The target is a SWIM-type domain-containing protein from Haloferax, possibly just one domain of it: MSAPQTTTVPETHMDLSARDAKALTEPMKVVECDPGVWNDSEIAVYSEDRRYIVSLPAGYCECEDAHYRNSKCKHQRRVEFALGLRDIPSWANPNAIDDQLLRRLEEREDDE

The starting binder is a nanobody, numbered sequentially rather than by an antibody scheme: EVQLVESGGGLVQAGGSLRLSCVASGITHKYRLMAWYRQPPGNERDWVATIFRRSTSYADSVKGRFTVSRDNAKNTLYLQMNSLEPEDTATYYCWDRRYDIWGQGTLVTVSS

The two are predicted to dock like this:
């Protein structure tokens, strides 16, 4: 992890890596224009057949980790990666990156 | 039409080095997940290395000896192979995940 970590309160190196690792590797689909979500600051993340509403400006996610721990969860981190707000860390194993995230990042590059 | 063309193979003495190139044509995307594979004579194709953006991963058998890199301006993927061993003898292929295409391969023969 580089010195400009993105959190306001640094966690241990392992804790940050674990949530980032889940955000990079677990199957999740980020949907910006979900029909059931009409707030421009909210984004749907589909994981394990469940939908979680995420708002990065609000620091918010519906999941239990975000709710009970007041911390940035894997869904919020997935949204950051998928939207290009954070670069894929150099320590990440590219073979382990979730296919839906890779596809999304390849599509965003086309739009730049 | 999208094509990959490998080059740089040849005959080299054990302990020597080679750099393979894979030139992509018909592709404008810069940060694609790409990989090198190799097929030893009479064997199946084995994974060698993967690159996505700044992230890389290598097969255990080549770690520390091979380096994958990419020059986006030239649309070219490289494999720098150092400290070559006879067991590295194979036809080397590049692969592009987005298009699921392979090059024609380039033969590397390492003599003892």
């Amino acid at each position: 992890m580089s010195a400009p970590q993105t959190t306001t309160v640094p966690e241990t190196h392992m804790d940050l890596s674990a949530r980032d690792a889940k955000a990079l590797t677990e199957p999740m689909k980020v949907v910006e224009c979900d029909p059931g979500v009409w707030n421009d600051s909210e984004i749907a993340v589909y994981s394990e057949d469940r939908r979680y509403i995420v708002s990065l400006p609000a620091g918010y996610c519906e999941c239990e980790d975000a709710h009970y721990r007041n911390s940035k969860c894997k869904h919020q981190r997935r949204v950051e990666f998928a939207l290009g707000l954070r670069d894929i860390p150099s320590w990440a194993n590219p073979n382990a990156i979730d296919d839906q995230l890779l596809r999304r990042l390849e599509e965003r590059e086309d739009d730049e | 039409e999208v094509q990959l063309v490998e080059s740089g193979g040849g005959l080299v003495q054990a302990g020597g080095s080679l750099r393979l190139s894979c030139v992509a044509s018909g592709i404008t995307h810069k940060y694609r997940l790409m990989a090198w594979y190799r097929q030893p004579p009479g064997n199946e194709r084995d994974w060698v290395a993967t690159i996505f953006r700044r992230s890389t991963s290598y097969a255990d058998s080549v770690k520390g000896r091979f380096t994958v890199s990419r020059d986006n301006a030239k649309n070219t993927l490289y494999l720098q192979m150092n400290s070559l061993e006879p067991e590295d003898t194979a036809t080397y292929y590049c692969w592009d995940r987005r298009y699921d295409i392979w090059g024609q391969g380039t033969l590397v023969t390492v003599s003892s």

The site spans a target loop, from Asp87 to Asn93, and the helical region that follows. The target's Pro94, Ile97, Leu102 and Leu105 form a nonpolar patch, met by the binder's Leu33 and Phe52. Acidic target residues border it: Asp87 pairs with the binder's Arg54, Asp99 and Glu106 with its Arg97, and Asp110 with its Arg98.

All structures and outcomes here are computed, with a modelled interface standing in for any laboratory measurement. Each variant is built on and compared with the reference, the best design so far.

## Variant 1: position 29

Mutating His29 to Asp is predicted to destabilize the complex severely. In the reference, this CDR1 histidine rests against the target's Asp110 and hydrogen-bonds to it. The variant has no reliable pose, but charge repulsion is a likely cause, since a carboxylate now faces an acidic stretch of helix.

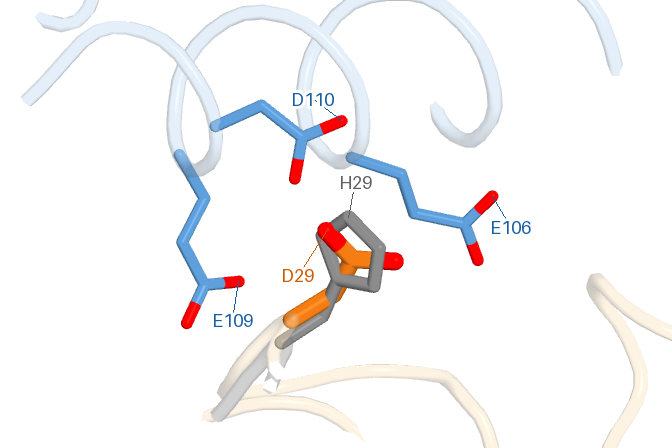
His29 to Asp, overlaid on the earlier pose near the target's Glu106, Glu109 and Asp110, with the old side chain gray, the new one orange and target residues blue. Each close-up shows one of several predicted models, with close polar atoms joined by dashes; only those that persist from model to model count as bonds in the text.

## Variant 2: positions 55, 57 and 97

Together, Ser55 to Gly, Ser57 to Gly and Arg97 to Lys underperform badly in silico. Both CDR2 serines originally touch the target's Pro94, and Ser55 hydrogen-bonds to its Pro89 backbone. Arg97, in CDR3, bridges the target's Asp99 and Glu106. The model cannot place the variant with confidence. Glycines may loosen the loop, and lysine may span two acids less well, but these effects cannot be separated.

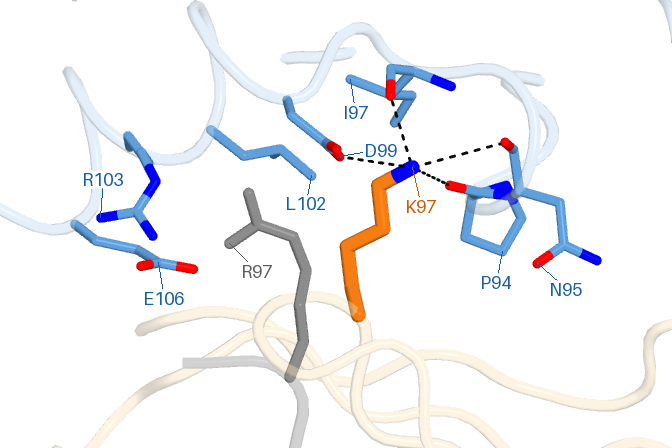
Arg97 to Lys, with the target's Asp99, Leu102, Arg103 and Glu106.

## Variant 3: positions 33, 52 and 53

With Leu33 to Arg, Phe52 to Leu and Arg53 to Gly, the nanobody is predicted to bind better. Arg33 still lies against the target's Leu102 and adds hydrogen bonds to the backbone of Pro94 and Asn95. Leu52 keeps the target's Ile97 and Leu102, exchanging Leu105 for Ile88 and Pro94. Gly53 removes a side chain that only grazed the target.

The binder's Tyr31 also gains a hydrogen bond to the target's Asp87, while Arg54 loses its salt bridge there and His29 leaves the target's Asp110. No single mutation can be credited, and all three enter the reference.

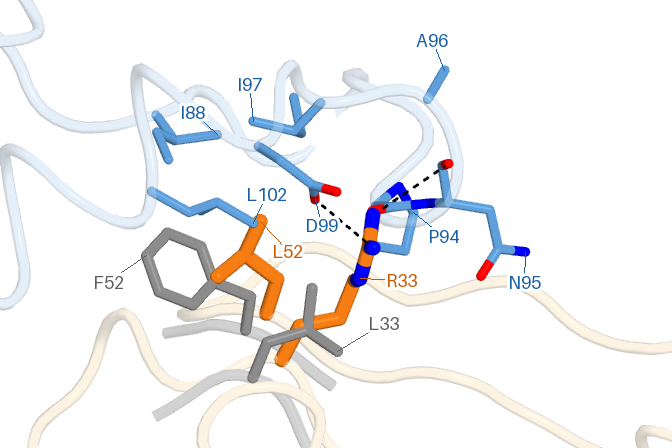
Phe52 to Leu and Leu33 to Arg, with the target's Ile88, Pro94, Asn95, Ile97 and Leu102.

## Variant 4: position 57

Ser57 to Glu leaves the score essentially unchanged. Glutamate keeps the contact with the target's Pro94 and reaches Asn93, while the binder's Arg33 loses its bond to the target's Asn95. This position seems to have room for a longer side chain, but serine stays.

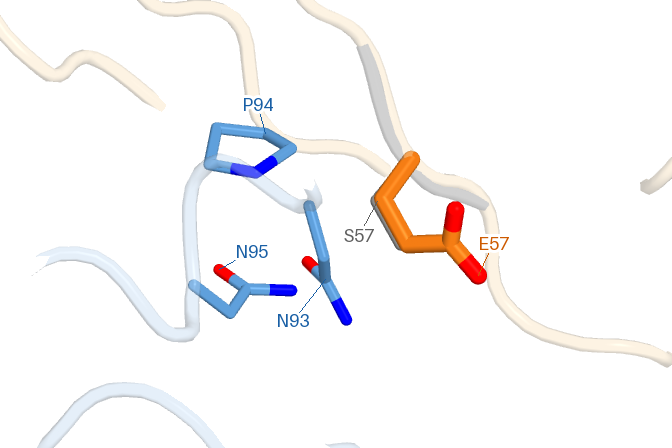
Ser57 to Glu beside the target's Asn93, Pro94 and Asn95, with the old binder overlaid on the new pose.

## Variant 5: positions 33, 52 and 97

The combination of Arg33 to Ser, Leu52 to Val and Arg97 to Ser is far inferior by the score. All three original side chains touch the target's Leu102, and all three replacements are shorter. No dependable pose emerges. Plausibly the nonpolar patch is left uncovered, and the arginines' polar bonds are lost too.

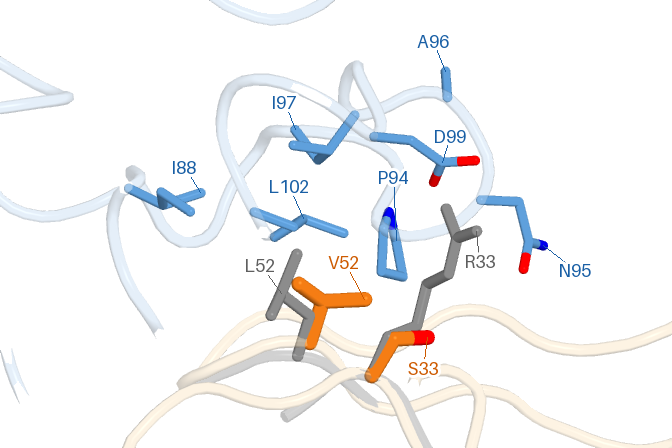
Leu52 to Val and Arg33 to Ser, overlaid on the earlier pose by the target's Ile88, Pro94, Ile97 and Leu102.

## Variant 6: positions 30, 33 and 97

Lys30 to Thr, Arg33 to Glu and Arg97 to Lys give a variant predicted to bind much worse. Its placement is uncertain, so only the old contacts offer clues. Threonine cannot keep Lys30's salt bridge with the target's Asp87, and glutamate cannot donate Arg33's hydrogen bonds to the target backbone. Losing positive charge against an acidic site may matter, as may the change at 97.

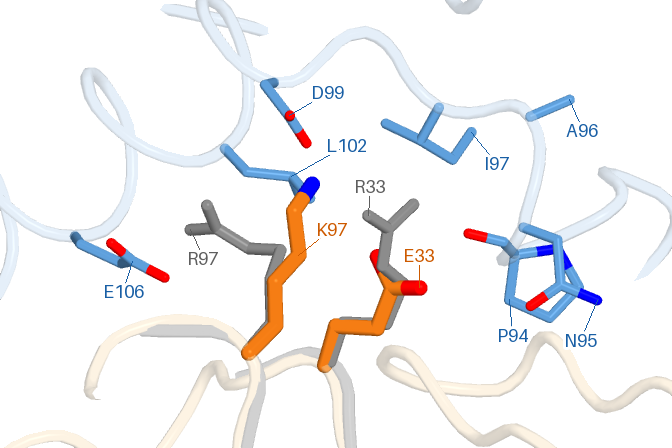
Arg33 to Glu and Arg97 to Lys, overlaid on the earlier pose near the target's Pro94, Asn95, Asp99 and Glu106.

## Variant 7: position 55

Ser55 to Phe underperforms by a wide margin in silico. The reference serine sits against Ser90 in the target's loop, and the variant finds no convincing pose. An aromatic ring is probably too large for this close approach.

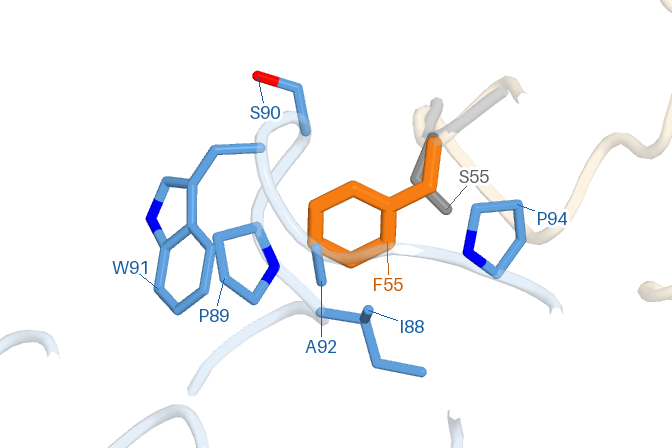
Ser55 to Phe, overlaid on the earlier pose beside the target's Pro89, Ser90, Trp91 and Ala92.

## Variant 8: position 57

Ser57 to His scores about level with the reference and is not kept. Like glutamate, histidine adds the target's Asn93 to the existing Pro94 contact. Two quite different side chains giving the same result suggest a permissive edge of the interface.

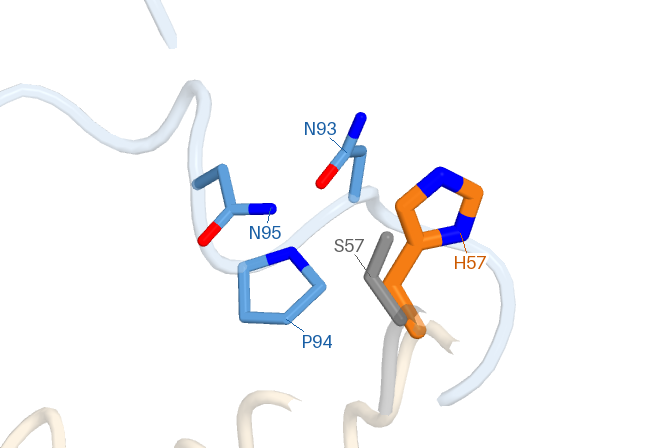
Ser57 to His, with the target's Asn93, Pro94 and Asn95.

## Variant 9: positions 52, 55 and 98

Combining Leu52 to Arg, Ser55 to Asp and Arg98 to Ile is predicted to destabilize the complex greatly. No trustworthy pose results, and each mutation is suspect. Arginine brings charge into the nonpolar patch, aspartate brings it against the target's loop, and isoleucine cannot replace Arg98's salt bridges with the target's Glu106 and Asp110.

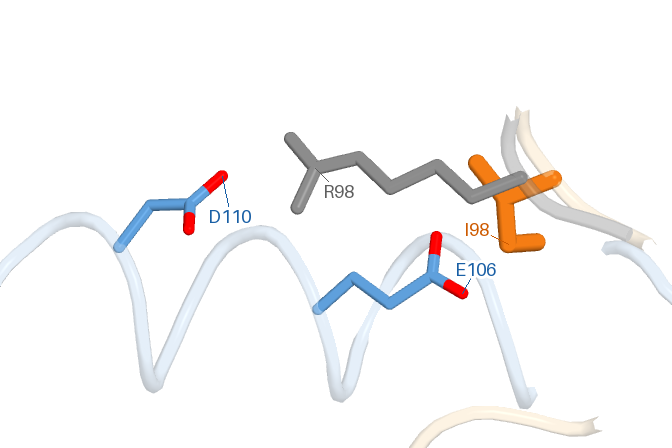
Arg98 to Ile, overlaid on the earlier pose with the target's Glu106 and Asp110.

## Variant 10: position 55

Ser55 to Ala outperforms the reference in silico. Where serine touches the target's Ser90, alanine also reaches Ala92 and Pro94, although the binder's Arg33 loses its bond to the target's Asn95. Given the phenylalanine result, a small nonpolar group appears to suit this tight space. Ala55 is carried forward.

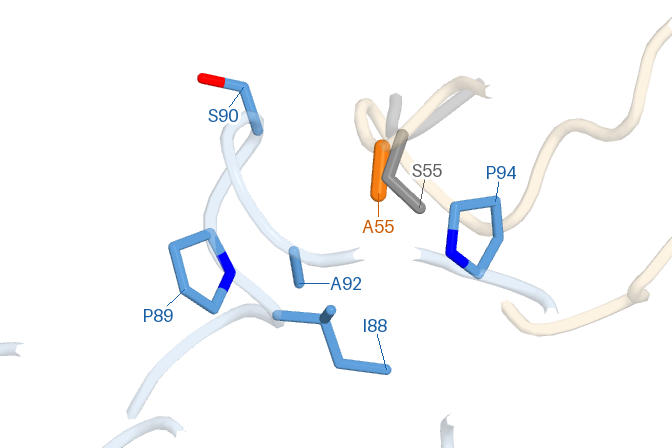
Ser55 to Ala, with the target's Ser90, Ala92 and Pro94.

## Variant 11: positions 30, 31 and 97

Lys30 to Tyr, Tyr31 to Asn and Arg97 to Tyr together make no appreciable difference to the score. Positions 30 and 31 both give up bonds to the target's Asp87, while Asn31 adds a hydrogen bond to its Glu109. Tyr97 forfeits the salt bridges but hydrogen-bonds to the target's Asp99 and still covers Leu102. A positive charge at 97 therefore seems dispensable in this setting. The reference stands.

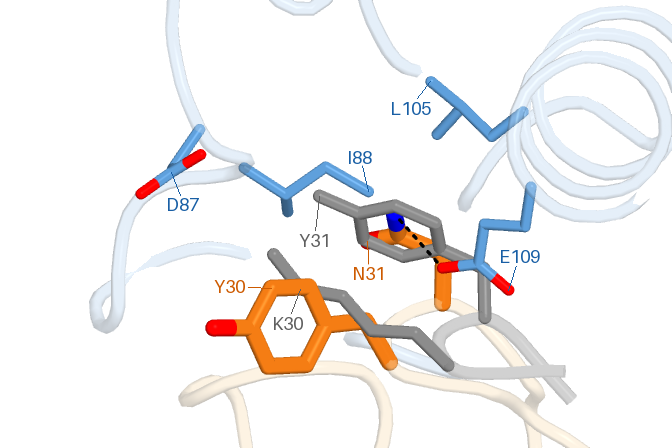
Tyr31 to Asn and Lys30 to Tyr, with the target's Asp87, Ile88, Leu105 and Glu109.

## Variant 12: positions 29, 33 and 98

A variant carrying His29 to Leu, Arg33 to Lys and Arg98 to Ile is markedly inferior by the score. The model settles on no clear pose. Leucine cannot make His29's present hydrogen bond to the target's Glu109, and isoleucine again removes Arg98's salt bridges. Lysine keeps the charge at 33 but alters its reach. The blame cannot be divided from this result.

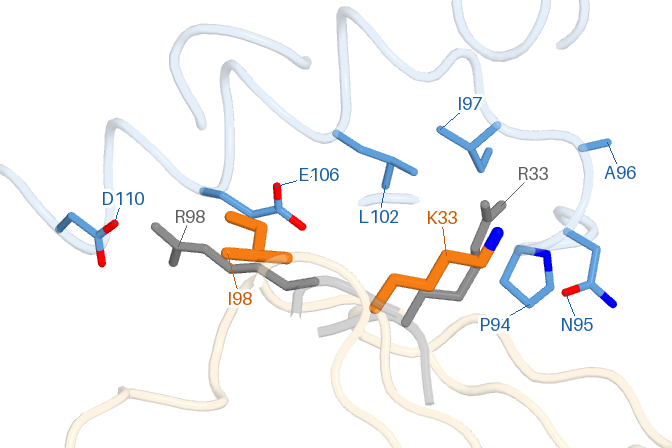
Arg33 to Lys and Arg98 to Ile, overlaid near the target's Pro94, Leu102, Glu106 and Asp110.

## Variant 13: position 53

Gly53 to Tyr is predicted to bind about as well as the reference. Glycine has no lasting contact, whereas tyrosine leans on the target's Asp87 and hydrogen-bonds to it. The added contact brings no evident gain, and glycine remains.

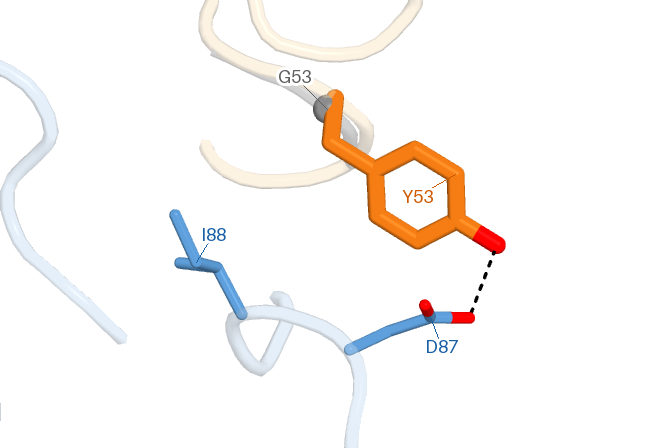
Gly53 to Tyr, with the target's Asp87 and Ile88.

## Variant 14: positions 31, 53 and 56

Tyr31 to Asn, Gly53 to Tyr and Thr56 to Ile are jointly superior by the score. Asn31 gives up the target's Asp87, Ile88 and Leu105 and hydrogen-bonds to Glu109, while Tyr53 takes over contact with Asp87 and Ile88. Ile56, like the threonine, hardly meets the target. The binder's Arg32 and Tyr99 gain bonds to the target's Asp110, as its His29 and Lys30 lose contacts.

Tyr53 alone was neutral, so it may benefit from space vacated at 31, though Ile56 could also contribute. All three pass into the reference.

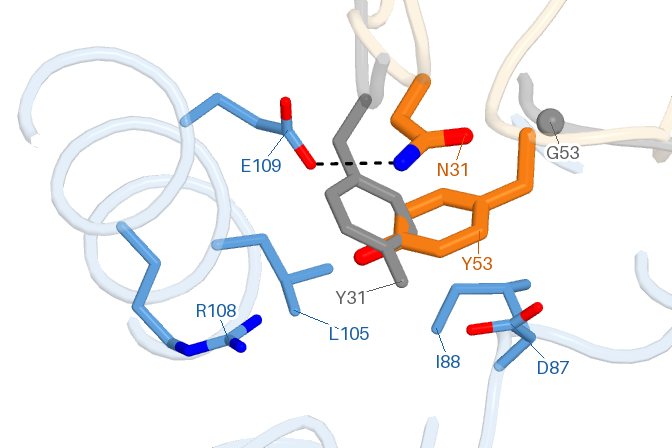
Tyr31 to Asn and Gly53 to Tyr, with the target's Asp87, Ile88, Leu105 and Glu109.

## Variant 15: position 33

On its own, Arg33 to Lys is predicted to stabilize the complex, and it is kept. Lysine preserves the hydrogen bond to the target's Pro94 backbone but no longer touches Leu102, and the binder's Asn31 and Tyr99 each lose a hydrogen bond. These contacts do not explain the gain. The result does point to the other mutations in variant 12 as the likelier culprits, although the background differs.

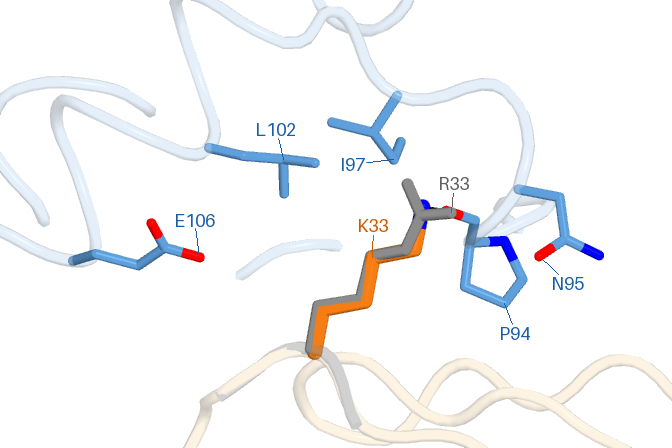
Arg33 to Lys, with the target's Pro94, Asn95, Ile97 and Leu102.

## Variant 16: position 51

Ile51 to Gly is predicted to bind worse. Isoleucine only brushes the target's Pro94, so lost contact explains little. More probably it supports CDR2 from within the nanobody, which glycine cannot do.

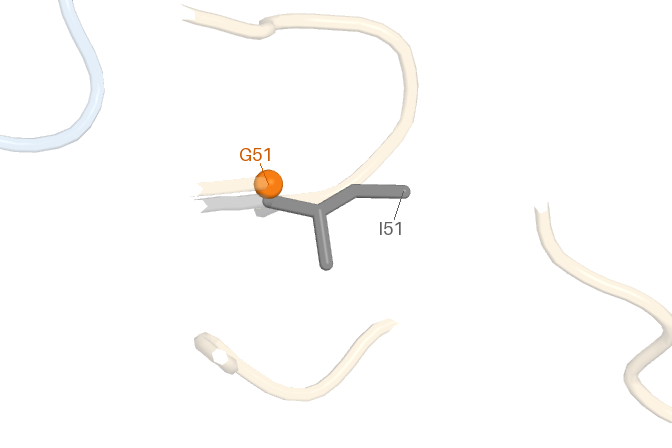
Ile51 to Gly, with no target residue near enough to be drawn.

## The resulting design

Variant 15 is the best overall, with a confidently modelled interface, and far outperforms the starting nanobody in silico: EVQLVESGGGLVQAGGSLRLSCVASGITHKNRKMAWYRQPPGNERDWVATILYRAISYADSVKGRFTVSRDNAKNTLYLQMNSLEPEDTATYYCWDRRYDIWGQGTLVTVSS

It carries Tyr31 to Asn, Leu33 to Lys, Phe52 to Leu, Arg53 to Tyr, Ser55 to Ala and Thr56 to Ile.

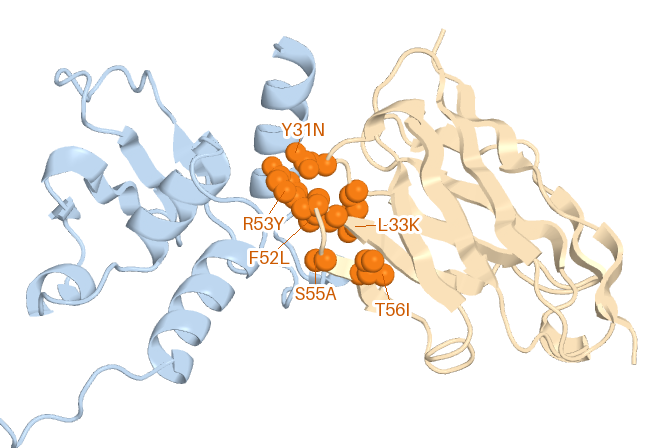
The final complex, with the target pale blue, the binder pale orange and the side chains that differ from the start as orange spheres.

## What the target wants

The predictions favor a nonpolar center ringed by hydrogen-bond donors and positive charges. The binder's Leu52 covers the target's Ile88, Pro94, Ile97 and Leu102, with Tyr53 beside it on Asp87 and Ile88. The binder's Thr50 hydrogen-bonds to the target's Asn95. Position 33 suits a long donor, best lysine in the final setting, that reaches the target's Pro94 backbone. Position 55 favors a small side chain, with alanine the best tried, while 57 tolerates variety.

Along the acidic helix, the binder's Arg32, Arg97 and Arg98 pair with the target's Asp99, Glu106, Glu109 and Asp110. Tyrosine can stand in at 97, at least alongside other mutations.

The predictions argue against aspartate at 29, a bulky ring at 55 and glycine at 51. Shortening or charging Leu52, placing serine or glutamate at 33, putting lysine or serine at 97 and removing Arg98 also look risky, though these appear only in combinations.